# Side-chain swaps in an antibody Fv against a Bacteroidales DUF3791 domain-containing protein

Target sequence: MDKYQTDTYKKIHFAVMAIEASARKAHLSGKEMHDRLKRQDLIHKRLFRYYEQLHTQSLEWVTDDTIETLHNWEQEEKESKVC

Starting Fv: VH: QVQLVQSGAEVKKPGSSVKVSCKASGYNFRYGAISWVRQAPGQGLEYLGIIHANKGYINYNEKFKGRVTITADKSTSTAYMELSSLRSEDTAVYYCARAWEIDLFGNWSIDVWGQGTMVTVSS VL: DVVMTQSPLSLPVTLGQPASISCRSSQSLVNEDGETLLYWFQQRPGQSPRRLIYKGSKRSSGVPDRFSGSGSGTDFTLKISRVEAEDVGVYYCMQSIEWPLTFGQGTKLEIK

Predicted complex (target, then binder):
């Protein structure tokens, strides 16, 4: 398995862990948390894009970051709805 | 309702220090940052620095490096800004403002501002 | 540091007339996601600043629809379609693409 495929699997496993921990802390199902993150494109734009910075942090830190970012992006989406 | 309430006005002598507090309410202090901005009388806005207490992220405007210290107390939802070696040109209104992290590299959106704290430096 | 240049610095306007404030940055404010990291703040006399526009064109909650932001790259405009008495104050643009965050000089809007 080449380096690219190994890196992709690491990012996927990290994202699954982050999503499930965030769901537990937010009292949501894993599916609901995943769907909300996907709607904001946060799986790619944050969990994958910043994998190198995030995977060295504690799961608690990543969980708080994920929930904070989801809330911020959802709030900004609501504020952009003018009509 | 999100609210930032700052400590009262201060009159200081040159060479001394001032510490301004900013108490946050109406949101989870864990999920945001506090930035500090000042405005000299009749002048525009100047950015001092930022703290995200839960993430342990702190950054300063290089212009003030060595004189500005920004801290926070998560248990009281309060941020602090201390400016040392005060000069008359440091006379300004100092604002705290809530900030949201746009990315992991110090790009922030600022939304809610405190009422401001007047700091007057005079001999 | 990114330099933010506003014009005009003073803007007298008749009630009910439109107003337009320009902001120019010394570099592009578009990030890798295609977002424009440009913000507009209003500071009424004796008050702290209030955010009007974020990410170039999005209105903050509670901001009237007579306020609009536009522009791209390095040139940005805040428009007020019909100026009201409560709009008196100083308007600042701010960039958040690069540390430290920097503001324009401000535009003082006055009613004639």

The site on this DUF3791 protein was largely helical. It included a basic and aromatic patch (Arg46, Arg49, Tyr50), an acidic stretch (Asp64, Asp65, Glu68) and the C-terminal segment from Glu76 onward. All structures and binding outcomes here were computed, not measured.

Binder residues carry a VH or VL label and target residues have none. Numbering is sequential along each chain. Each variant was built on the template, meaning the best design up to that point.

## CDR-H1 and its partners along the helices

The first variant had serine in place of VH Arg30, which had grazed Glu68. As a result, predicted affinity was neither gained nor lost. Serine grazed the same residue, and the hydrogen bond from VH Asn54 to Asp64 disappeared at no evident cost.

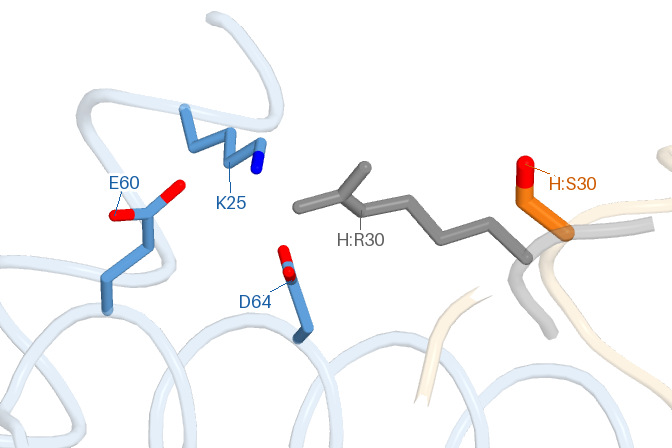
Serine (orange) in place of VH Arg30 (gray), with target residues Lys25, Glu60 and Asp64 in blue. Here and below, any dashes link polar atoms that lie close in one sampled model; the text follows the consensus of the predictions, so the two can differ.

Serine went in place of VH Gly32, also in marginal contact with Glu68. The modelled complex appeared as stable as the template. Serine found no lasting partner, so it probably added nothing.

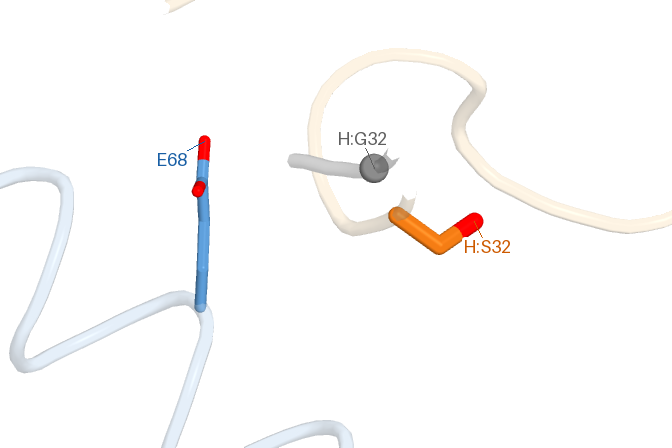
Serine in place of VH Gly32, with Glu68.

Glutamine in place of VH Gly32 came with tryptophan in place of VL Tyr54 and aspartate in place of VL Lys55. The tyrosine had rested on Glu76 and hydrogen-bonded to its backbone, while the lysine had formed a salt bridge with it. The computed verdict was unchanged binding. Glutamine hydrogen-bonded to Asn72, tryptophan lay against Glu76 and Ser80, and aspartate made no stable contact, so gains and losses may have cancelled.

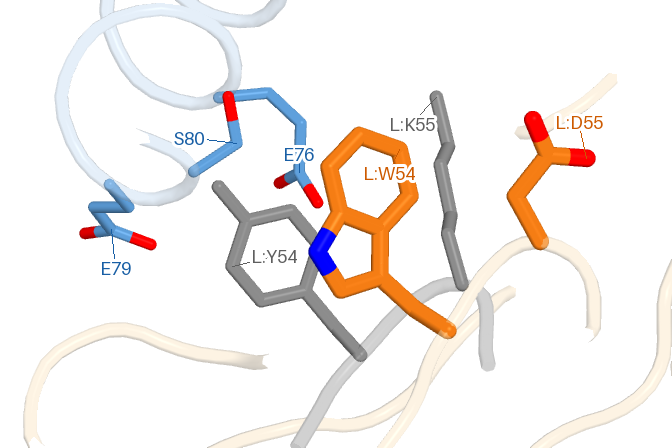
Tryptophan and aspartate in place of VL Tyr54 and VL Lys55, with Glu76, Glu79 and Ser80.

Lysine in place of VH Arg30, at the fringe of Glu68, gave a binder predicted to be as tight as the template. It formed a salt bridge with Asp64, perhaps offset by repulsion from Lys25.

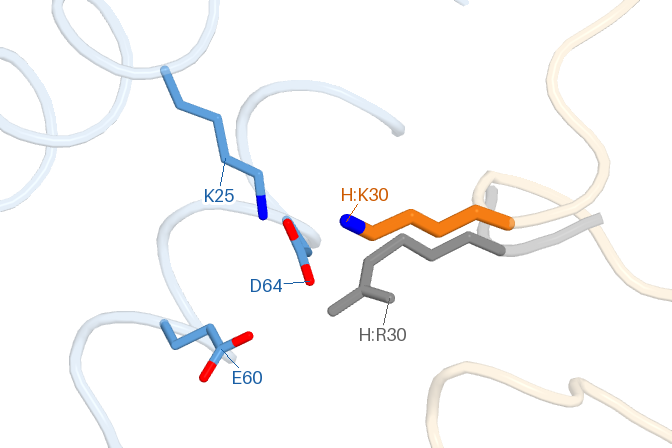
Lysine in place of VH Arg30, with Lys25, Glu60 and Asp64.

One variant combined isoleucine in place of VH Tyr31, arginine in place of VH Lys55 and phenylalanine in place of VH Leu104. The tyrosine had covered Asp64, Ile67 and Glu68; the lysine had touched Trp61 and paired with Asp65; the leucine had nestled against Arg46, Tyr50 and Leu54. Predicted affinity was lost. No reliable pose emerged, and the loss could not be assigned to one swap.

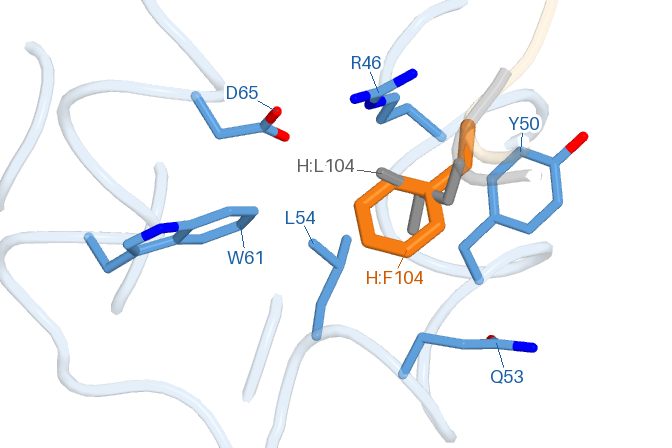
Phenylalanine in place of VH Leu104, with Arg46, Tyr50, Leu54 and Trp61.

## Light-chain contacts and CDR-H1

With lysine in place of VL Ser61, which had sat against Glu79, the modelled complex appeared as stable as the template. Lysine kept that contact and reached Val82, while VH Asn54 lost its bond to Asp64, possibly an even trade.

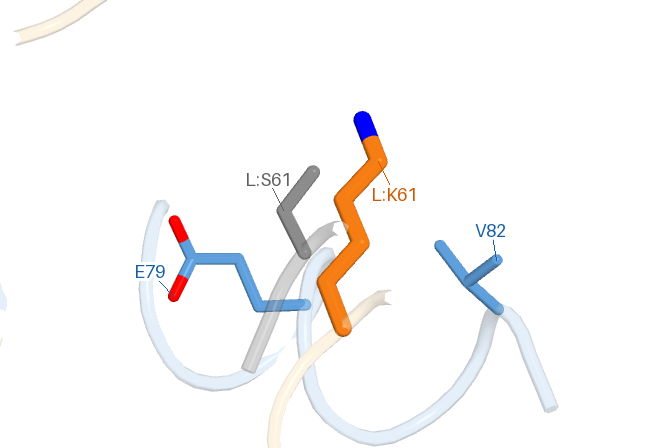
Lysine in place of VL Ser61, with Glu79 and Val82.

Aspartate went in place of VL Glu32, a salt-bridge partner of Arg49. The predicted verdict was unchanged binding. The shorter acid scarcely reached Arg49, but the neighboring bridge from VL Asp33 may have sufficed.

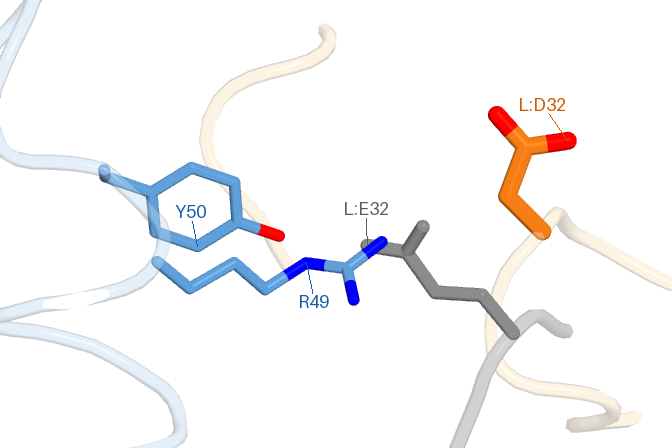
Aspartate in place of VL Glu32, with Arg49 and Tyr50.

Serine in place of VH Arg30 and aspartate in place of VL Glu32 returned, joined by leucine in place of VH Tyr31, whose ring had spanned Asp64, Ile67 and Glu68. The result was predicted to be a looser binder than the template, and its pose was uncertain. Because the first two swaps had been harmless separately, suspicion fell on losing the tyrosine, although a combined effect remained possible.

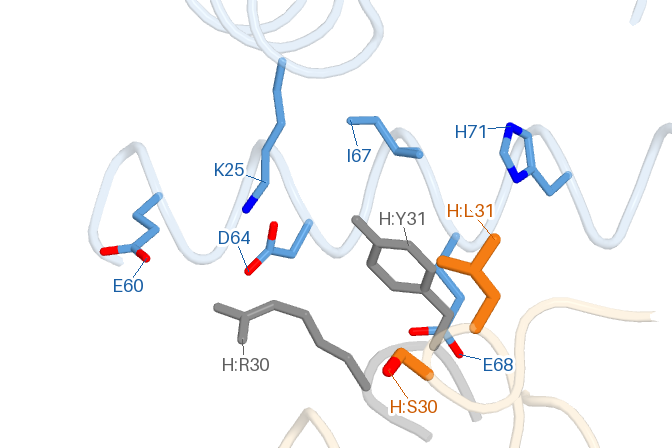
Leucine and serine in place of VH Tyr31 and VH Arg30, with Asp64, Ile67 and Glu68.

## CDR-H3 at the Tyr50 patch

Glutamate went in place of VH Leu104, which had contacted Arg46, Tyr50 and Leu54. As a result, predicted affinity fell. There was no dependable pose to inspect, but a carboxylate would plausibly be costly to bury against this partly hydrophobic surface.

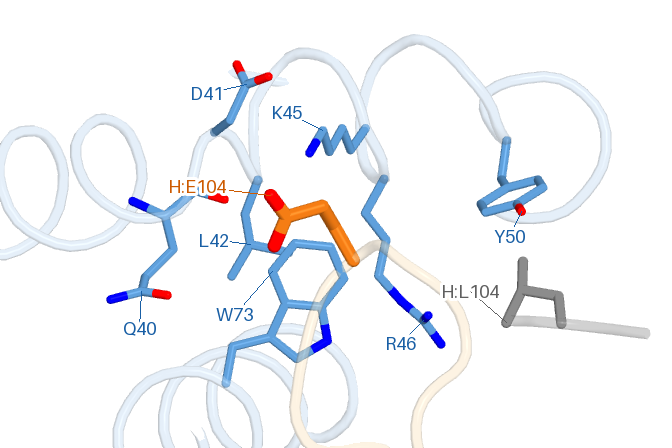
Glutamate in place of VH Leu104, overlaid on the template's pose, with Lys45, Arg46, Tyr50 and Trp73.

Glutamine went in place of VH Asp103, which had leaned on Tyr50. Carrying this swap, the modelled complex appeared far more stable, and the variant became the template. Glutamine only brushed Arg46, Arg49 and Tyr50. Elsewhere, VH Lys55 gained a salt bridge to Glu68 and the VL Ser61 backbone bonded to Glu79, while VL Tyr54 lost its hydrogen bond to Glu76. The local contacts did not explain so large a gain, though a neutral amide may have shed water more easily than an unpaired acid.

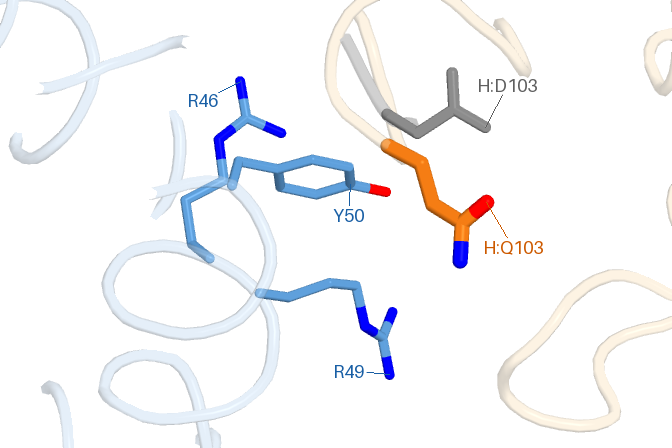
Glutamine in place of VH Asp103, with Arg46, Arg49 and Tyr50.

## The acidic stretch and the C-terminal segment

Isoleucine in place of VH Lys55 accompanied arginine in place of VL Tyr54 and valine in place of VL Arg59. The lysine had bridged Asp65 and Glu68, the tyrosine had rested on Glu76 and Glu79, and the original arginine had grazed Cys83. The computed verdict was greatly reduced binding. Isoleucine kept only Trp61, valine had no lasting contact, and VH Asn54 released Asp64. VL Arg54 formed salt bridges with Glu76 and Glu79, but these apparently could not cover the losses.

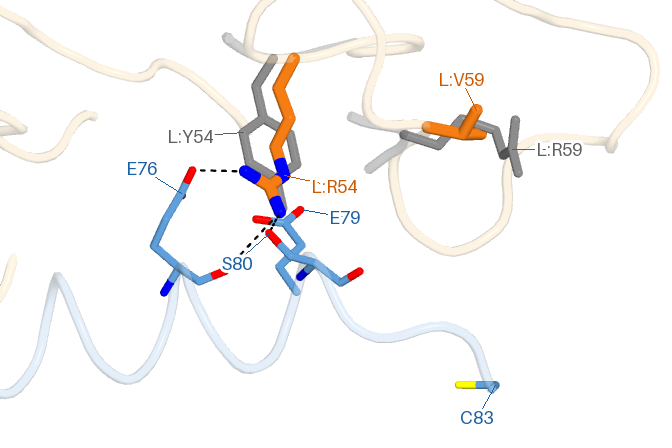
Arginine and valine in place of VL Tyr54 and VL Arg59, with Glu76, Glu79, Ser80 and Cys83.

Next came proline in place of VH Tyr31, threonine in place of VH Ile102 and glutamate in place of VH Gln103. The tyrosine had covered Ile67 and Glu68, the isoleucine had skimmed Arg46 and Trp73, and the glutamine had brushed the Tyr50 patch. This binder was predicted to be far looser than the template. Proline and threonine made no stable contacts, glutamate hardly met Arg46 and Tyr50, and bonds to Asp64, Glu68 and Glu79 vanished elsewhere. Both the missing ring and the restored negative charge could have contributed.

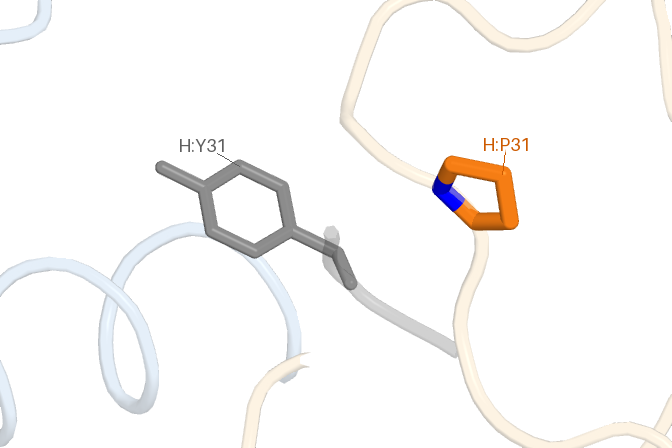
Proline in place of VH Tyr31, with the template overlaid on the new pose and no target residue near enough to draw.

Leucine went in place of VL Tyr54, the framework residue against Glu76 and Glu79. Predicted affinity was gained, and this variant became the template. Leucine contacted Glu76 and Ser80. VL Ser57 and VL Arg59 formed backbone-to-backbone hydrogen bonds with Cys83 and Lys81, respectively, and VL Lys58 met Val82, although Glu79 lost its bonds to VL Arg51 and VL Ser61. The smaller side chain may have let the target's tail settle along CDR-L2 as a strand.

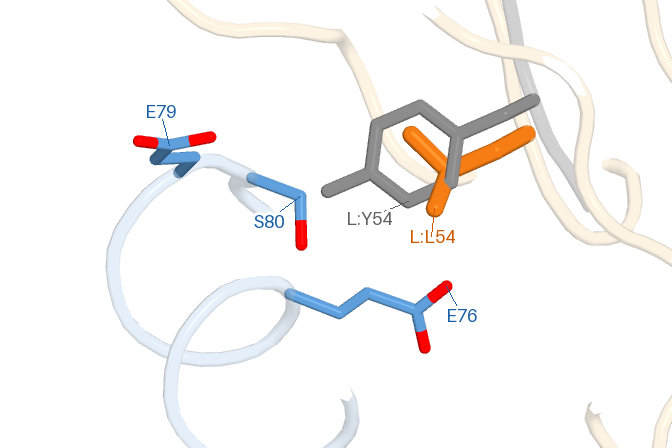
Leucine in place of VL Tyr54, with Glu76, Glu79 and Ser80.

## CDR-L1 and CDR-H3 around Arg49 and Trp73

Arginine went in place of VL Asp33, which had touched Lys45 and paired with Arg49. The modelled complex appeared less stable than the template. Arginine lay against Lys45 and Trp73, but the salt bridge was gone and VL Glu32 no longer rested on Arg49. A positive charge probably suited this basic patch poorly.

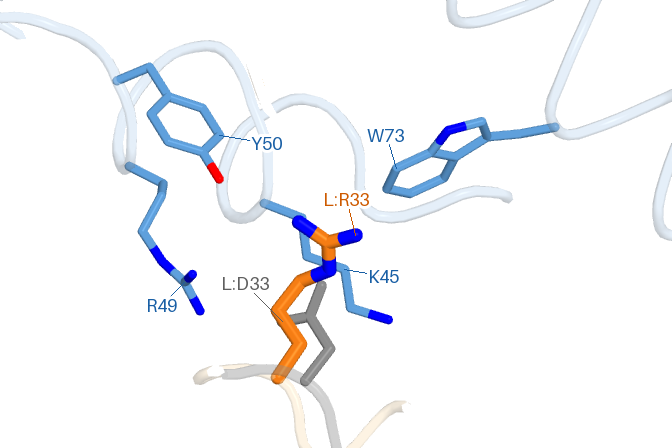
Arginine in place of VL Asp33, with Lys45, Arg49, Tyr50 and Trp73.

Another variant had glutamine in place of VH Trp100, tryptophan in place of VH Gln103 and glutamine in place of VH Leu104. VH Trp100 had covered Asn72 and Glu76, and the other two had faced the Tyr50 patch. The predicted verdict was unchanged binding. VH Gln100 hydrogen-bonded to Asn72, VH Trp103 reached Glu76, and VH Gln104 made only glancing contacts. VH Phe105 took over the leucine's contacts with Arg46, Tyr50 and Leu54, which may have compensated.

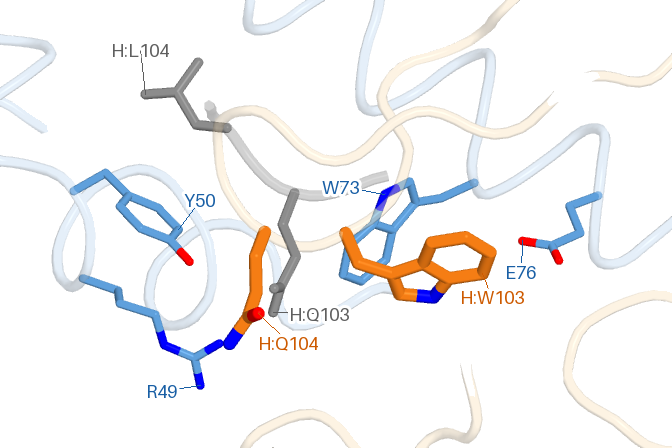
Glutamine and tryptophan in place of VH Leu104 and VH Gln103, with the template overlaid on the new pose beside Arg49, Tyr50, Trp73 and Glu76.

Isoleucine in place of VH Trp100 was combined with arginine in place of both VH Ile102 and VH Gly106. The tryptophan had lain on Asn72 and Glu76, VH Ile102 had skimmed Arg46 and Trp73, and the glycine had lacked a partner. The resulting binder was predicted to be tighter and became the template. VH Ile100 kept the Asn72 contact, and VH Arg106 hydrogen-bonded to Tyr50. VH Arg102 formed a salt bridge with Glu76, rested on Trp73 and bonded through its backbone to Arg46 and Trp73. This richer polar network likely helped, though no swap was tested alone.

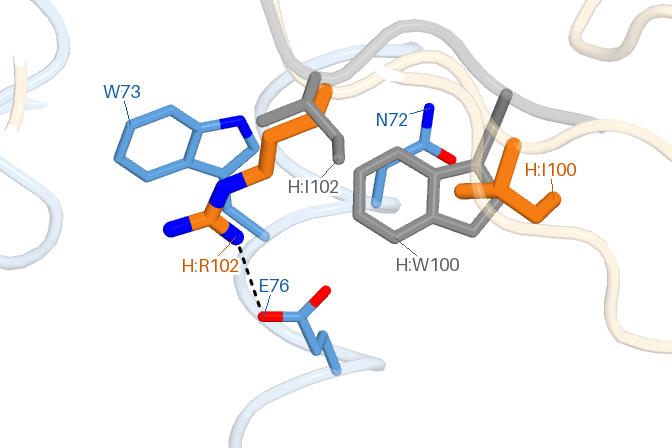
Arginine and isoleucine in place of VH Ile102 and VH Trp100, with Asn72, Trp73 and Glu76.

## The whole interface

The best design carried VH Ile100, VH Arg102, VH Gln103, VH Arg106 and VL Leu54, and was predicted to bind far better than the starting Fv.

Final Fv: VH: QVQLVQSGAEVKKPGSSVKVSCKASGYNFRYGAISWVRQAPGQGLEYLGIIHANKGYINYNEKFKGRVTITADKSTSTAYMELSSLRSEDTAVYYCARAIERQLFRNWSIDVWGQGTMVTVSS VL: DVVMTQSPLSLPVTLGQPASISCRSSQSLVNEDGETLLYWFQQRPGQSPRRLILKGSKRSSGVPDRFSGSGSGTDFTLKISRVEAEDVGVYYCMQSIEWPLTFGQGTKLEIK

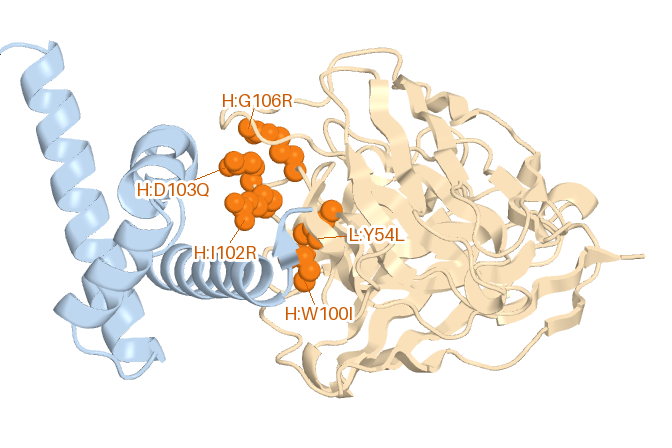
The final complex, with the target pale blue, the binder pale orange and the changed side chains as orange spheres.

At the basic and aromatic patch, the predictions favored neutral glutamine at VH 103, hydrophobic leucine at VH 104 and an acid at VL 33 to pair with Arg49. At the C-terminal segment, they favored leucine at VL 54, with CDR-L2 pairing along the target's backbone. Evidence from combined swaps was less direct, but supported an aromatic ring at VH 31, lysine at VH 55 facing Asp65, and arginines at VH 102 and VH 106 facing Glu76 and Tyr50.

VH 30, VH 32, VL 32 and VL 61 tolerated the single swaps tried. The predictions argued against acids at VH 103 or VH 104, a positive charge at VL 33 and, more tentatively, giving up VH Tyr31 or VH Lys55.